Q: What is the target, and where does the binder sit?

A: It is bacterial chloramphenicol phosphotransferase, which inactivates the antibiotic by phosphorylation. A nanobody is modelled against a highly charged site of helices and loops. Structures and outcomes here are all computed, with nothing measured in an assay.

Q: The target sequence is: MSGRLILVHGASSAGKSTLCRAAQRVLPAPFLYHSPDLYFRDALPPGWRDLRDGFFAAFHRTYRVFSEQGVDVISDYIIESPEAFAELTSELEGIDVFWVGLHTPLEMLEQRERARGDRPVGDARRDLETVHTFRAYDLDLDGTPPPDVNAHLLAESWQRRTGAQT

The starting nanobody, numbered sequentially along its chain, is: QVQLQESGGGLVQAGGSLRLSCAASGSISRFTSVDWDRQAPGKQRELVATIFNYVAPRYADSVKGRFTISRDNAKNTVYLQMNSLKPEDTAVYYCNAYERFTDTGYEEYWGQGTQVTVSS

How does the first trial, Y54N+Y106R, fare?

A: In the binder, CDR2 Tyr54 rests against target Glu80 and Ser81, while CDR3 Tyr106 lies on target Arg119 and Pro120 and hydrogen-bonds to the Asp118 backbone. Predicted binding is weaker than for the parent sequence, the best design so far. No reliable pose emerges, though arginine beside target Arg119 could be repelled.

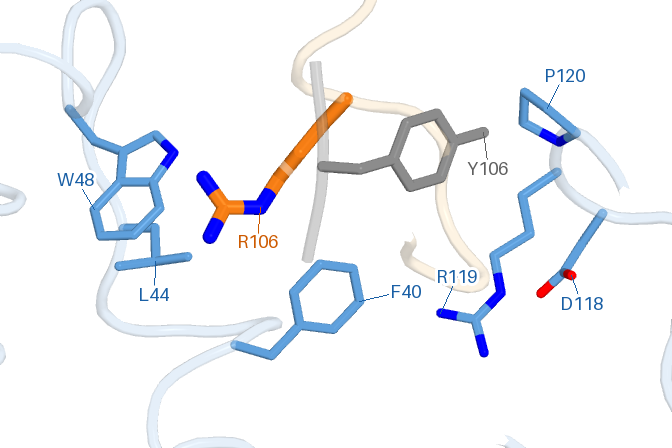
Y106R overlaid on the parent pose near target Asp118, Arg119 and Pro120, with the old side chain gray, the new orange and the target blue. Dashes in these pictures mark polar contacts in a single prediction; the discussion ignores those that don't recur across predictions.

Q: What about S27E+R100Y?

A: The backbone of CDR1 Ser27 hydrogen-bonds to target Arg49, and CDR3 Arg100 forms salt bridges with target Glu80, Asp123 and Asp127. Computed binding goes down. The placement is uncertain, but tyrosine lacks the charge this acidic cluster probably needs.

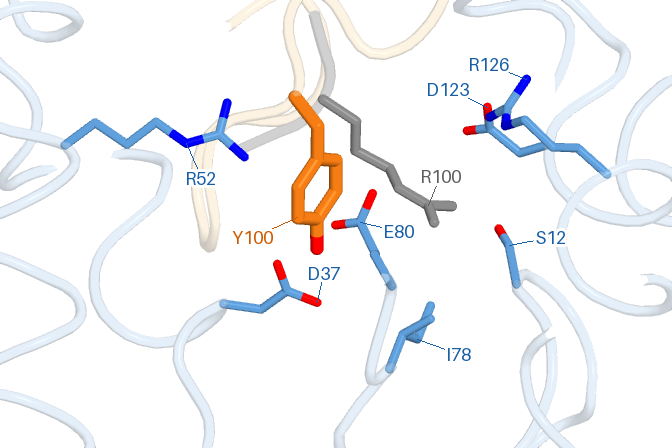
R100Y overlaid on the parent pose near target Glu80 and Asp123.

Q: And Y54D+E99N?

A: Tyr54 touches target Glu80 and Ser81; CDR3 Glu99 pairs with target Arg49 and Arg52. The mutations are predicted to impair binding. No dependable pose results; lost salt bridges or an acid facing target Glu80 could be responsible.

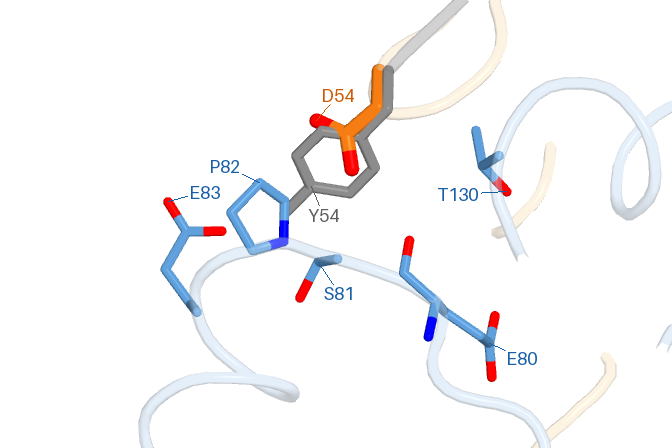
Y54D overlaid on the parent pose near target Glu80 and Ser81.

Q: What does F31W do?

A: Phe31 in CDR1 only grazes target Arg49. The mutation is predicted to be harmless but brings no gain, so it is not kept. Tryptophan makes equally little contact, suggesting a peripheral position.

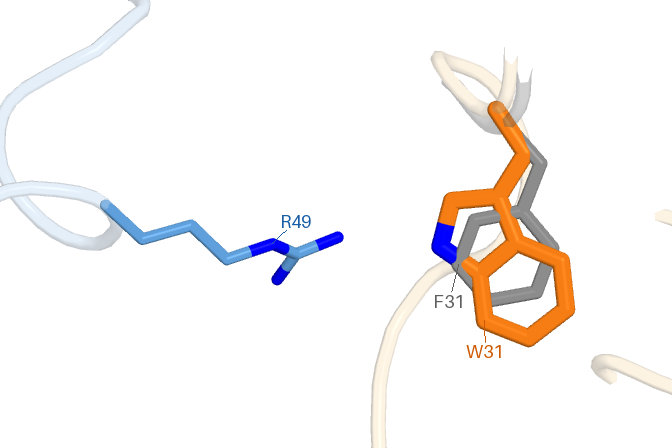
F31W beside target Arg49.

Q: How about R100F+F101Y?

A: Arg100 meets the target's acidic cluster, and neighbouring Phe101 nestles against target Trp48, Arg49 and Arg52. Predicted affinity decreases, with no settled pose. The missing positive charge is again a suspect, although the added hydroxyl may contribute.

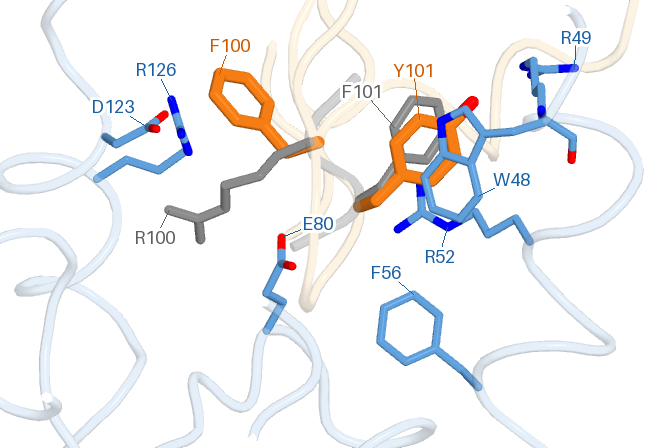
R100F+F101Y overlaid on the parent pose near target Trp48, Arg52 and Asp123.

Q: And R100P+Y106T?

A: Besides its salt bridges, Arg100 makes a backbone hydrogen bond to target Arg52; Tyr106 covers target Arg119 and Pro120. The pair is predicted to be harmful. The model cannot place it firmly, but proline removes charge and constrains the loop, while threonine offers less surface.

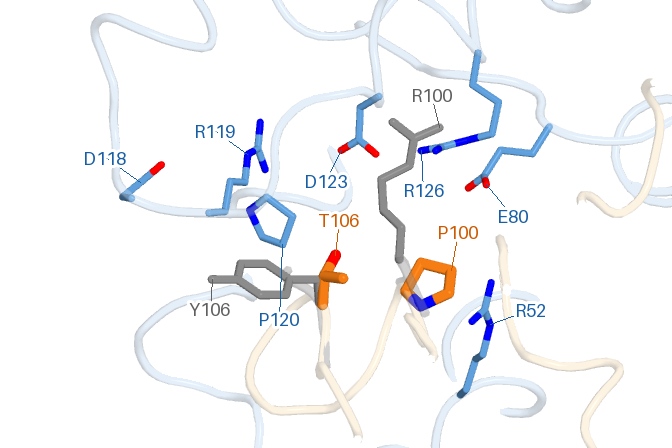
R100P+Y106T overlaid on the parent pose near target Arg52, Arg119 and Asp123.

Q: What happens with V55Q+Y106F?

A: CDR2 Val55 touches target Glu129, and Tyr106 hydrogen-bonds to the target's Asp118 backbone. Computed binding goes up, and both mutations enter the parent sequence. Gln55 contacts target Arg126, while Phe106 lies against target Asp118 and Arg119. The hydroxyl seems dispensable, though either mutation could supply the gain.

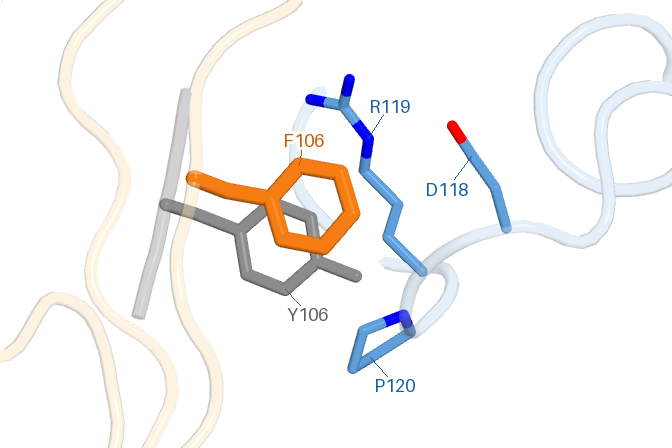
Y106F beside target Asp118, Arg119 and Pro120.

Q: What about D103E+E108L?

A: In CDR3, Asp103 hydrogen-bonds to target Ser12 and pairs with Lys16, while Glu108 touches target Pro120. Predicted affinity increases, so both stay. Glu103 retains the salt bridge and adds a hydrogen bond to the target's Ser13 backbone; Leu108 makes only glancing contact. Glutamate's longer reach may help, but its effect is not isolated.

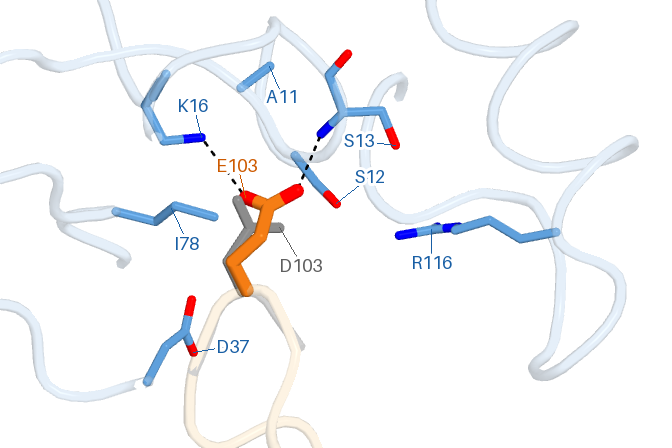
D103E beside target Ser12, Ser13 and Lys16.

Q: And F52P+P57T?

A: In CDR2, Phe52 leans on target Arg126, and Pro57 has no lasting target contact. Predicted binding is stronger, and both are carried forward. Pro52 still touches Arg126, and Thr57 makes no steady contact. Binder Gln55 gains hydrogen bonds to target Thr130 and the Arg126 backbone, so relocating the proline may reshape the loop favorably.

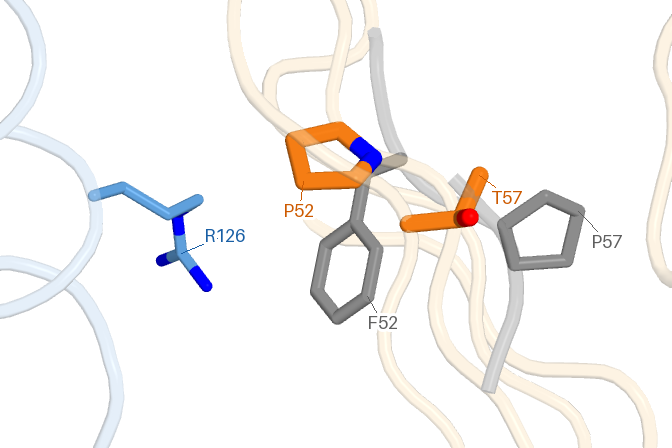
F52P+P57T with target Arg126.

Q: What does Y98F do?

A: CDR3 Tyr98 now hydrogen-bonds to target Arg119 and Asp123, and touches Arg126. Computed binding goes down sharply. Phenylalanine contacts the same residues but loses the hydrogen bonds, which points to the hydroxyl as a key polar anchor.

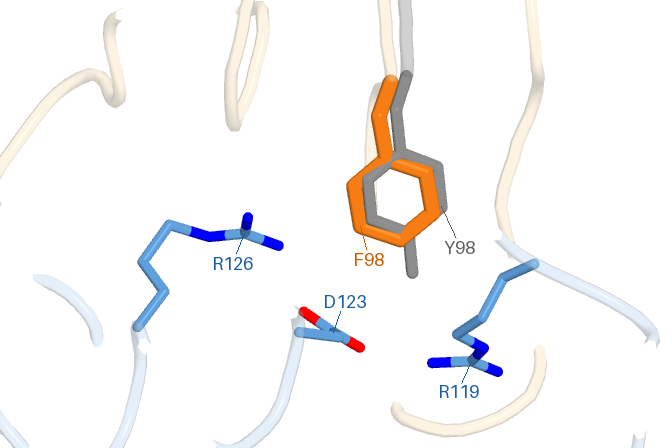
Y98F beside target Arg119, Asp123 and Arg126.

Q: How does T32F+G105Q fare?

A: CDR1 Thr32 touches target Arg126, and CDR3 Gly105 brushes target Asp37 and Phe40. Predicted binding is much weaker. Phe32 adds contact with target Glu80 and Gln105 sits against target Phe40, but binder Gln55 loses its hydrogen bond to the Arg126 backbone. The extra bulk may shift the loops, though the contacts do not clearly explain so large a drop.

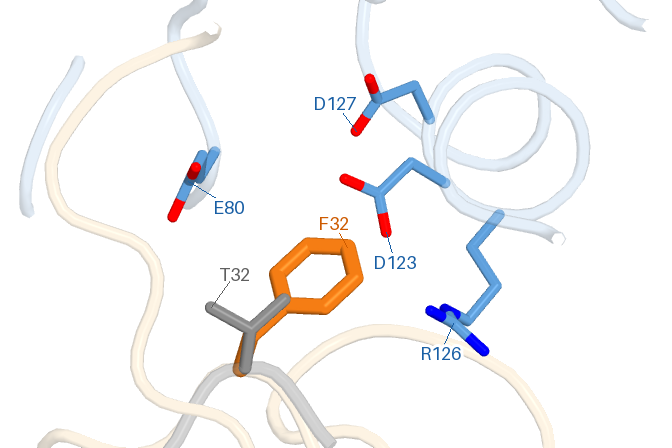
T32F beside target Glu80 and Arg126.

Q: And S27N+F106I?

A: Ser27 bonds through its backbone to target Arg49, and Phe106 covers target Asp118 and Arg119. The pair is predicted to impair binding severely, leaving no trustworthy pose. Branched isoleucine may replace a flat ring poorly, but Asn27 could also be at fault.

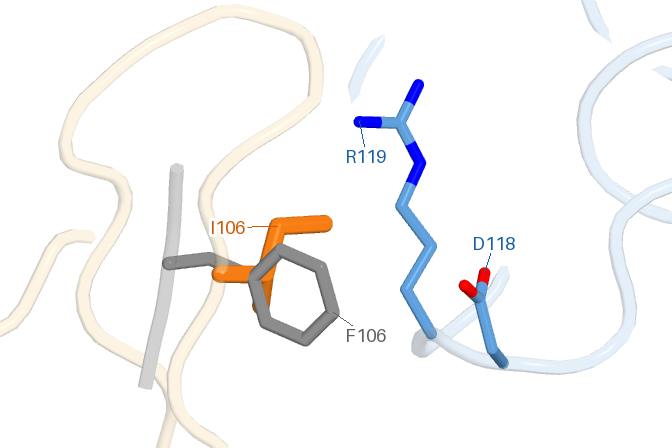
F106I beside target Asp118 and Arg119.

Q: What about R30S?

A: CDR1 Arg30 forms a salt bridge with target Asp53 but sits close to the like-charged Arg52. Predicted affinity is essentially unchanged, and Arg30 stays. Serine hydrogen-bonds to target Arg49 and still touches Arg52; losing an attraction and a repulsion together may roughly cancel.

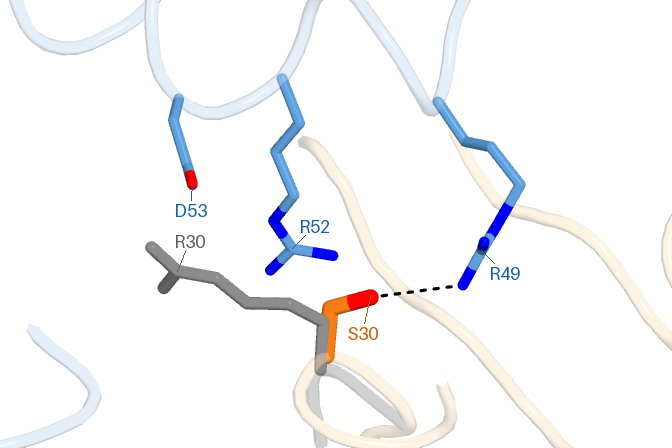
R30S beside target Arg49, Arg52 and Asp53.

Q: And T102V+F106D?

A: CDR3 Thr102 hydrogen-bonds to target Asp37 amid Pro36, Phe40 and Phe56, while Phe106 rests on target Asp118 and Arg119. Predicted affinity decreases steeply. The pose is unresolved, but valine lacks the hydroxyl, and aspartate swaps a ring for a charge that target Asp118 may repel.

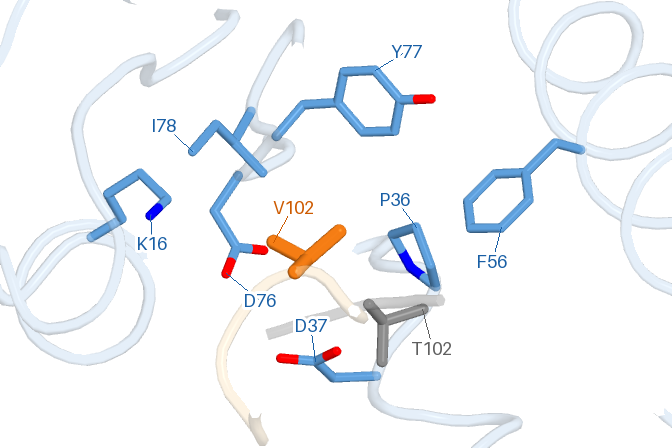
T102V beside target Pro36, Asp37 and Phe56.

Q: What happens with Y98S+L108A?

A: Tyr98 bonds to target Arg119 and Asp123, and Leu108 now rests on target Pro120. The combination is predicted to be very harmful, with no convincing pose. Serine's hydroxyl probably cannot reach as far as tyrosine's, and both mutations remove contact surface.

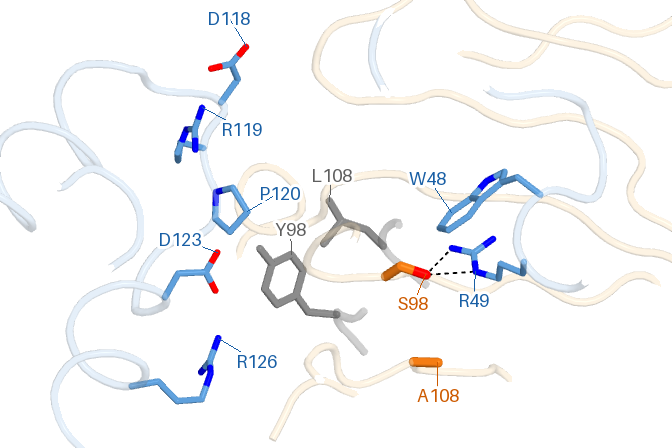
Y98S+L108A near target Arg119, Pro120 and Asp123.

Q: How about Q55E+R100H?

A: Gln55 hydrogen-bonds to target Thr130 and the Arg126 backbone, and Arg100 engages the target's acidic cluster. Computed binding goes down substantially, and the placement is doubtful. Glutamate cannot donate hydrogen bonds as glutamine does and may repel target Glu129, while histidine is shorter than arginine and mostly neutral.

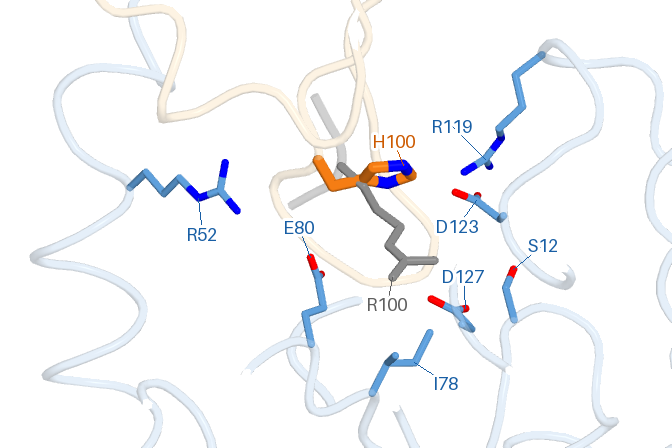
R100H overlaid on the parent pose near target Glu80, Asp123 and Asp127.

Q: And A56S?

A: CDR2 Ala56 hydrogen-bonds through its backbone to target Glu129. The mutation is predicted to improve binding and is kept. Serine preserves that bond and adds a side-chain hydrogen bond to Glu129, the likely source of the gain.

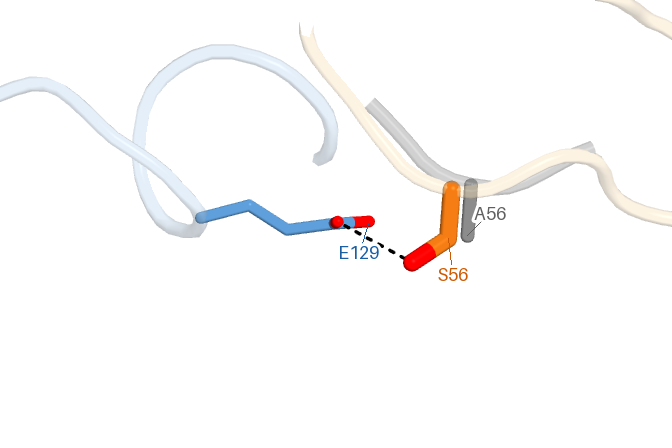
A56S beside target Glu129.

Q: Which design is best overall?

A: The one carrying F52P+V55Q+A56S+P57T+D103E+Y106F+E108L. Its predicted binding is far stronger than the starting nanobody's, and its interface is modelled with confidence.

Its sequence is: QVQLQESGGGLVQAGGSLRLSCAASGSISRFTSVDWDRQAPGKQRELVATIPNYQSTRYADSVKGRFTISRDNAKNTVYLQMNSLKPEDTAVYYCNAYERFTETGFELYWGQGTQVTVSS

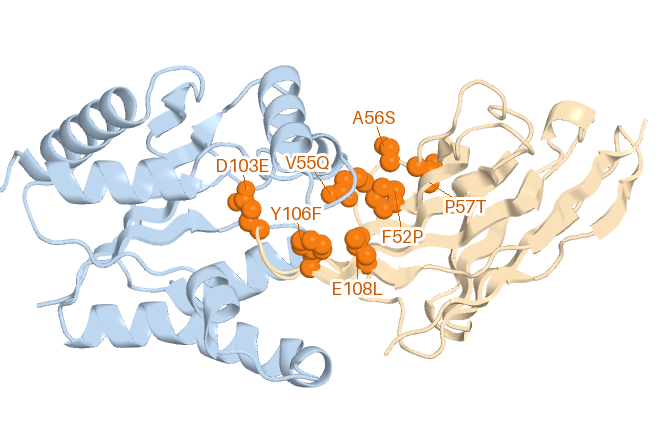
The final complex, with the target pale blue, the binder pale orange and the changed side chains as orange spheres.

Q: What does this target want from a binder?

A: The predictions favor a CDR3 that matches the site's charges: Arg100 for target Glu80, Asp123 and Asp127, Glu99 for target Arg49 and Arg52, and Glu103 for target Lys16. They favor hydroxyls on binder Tyr98, for target Arg119 and Asp123, and on Thr102 and Thr104, for target Asp37, with aromatic rings at binder positions 101 and 106. In CDR2, they favor the neutral hydrogen-bond donors Gln55 and Ser56 along the target helix bearing Arg126, Glu129 and Thr130. Binder positions 30 and 31 appear tolerant.

The predictions argue against removing Tyr98's hydroxyl, replacing Arg100, losing the ring at 106, putting acids at 54 or 55, or enlarging 32 and 105 together. Of these warnings, only the first rests on a mutation tried alone.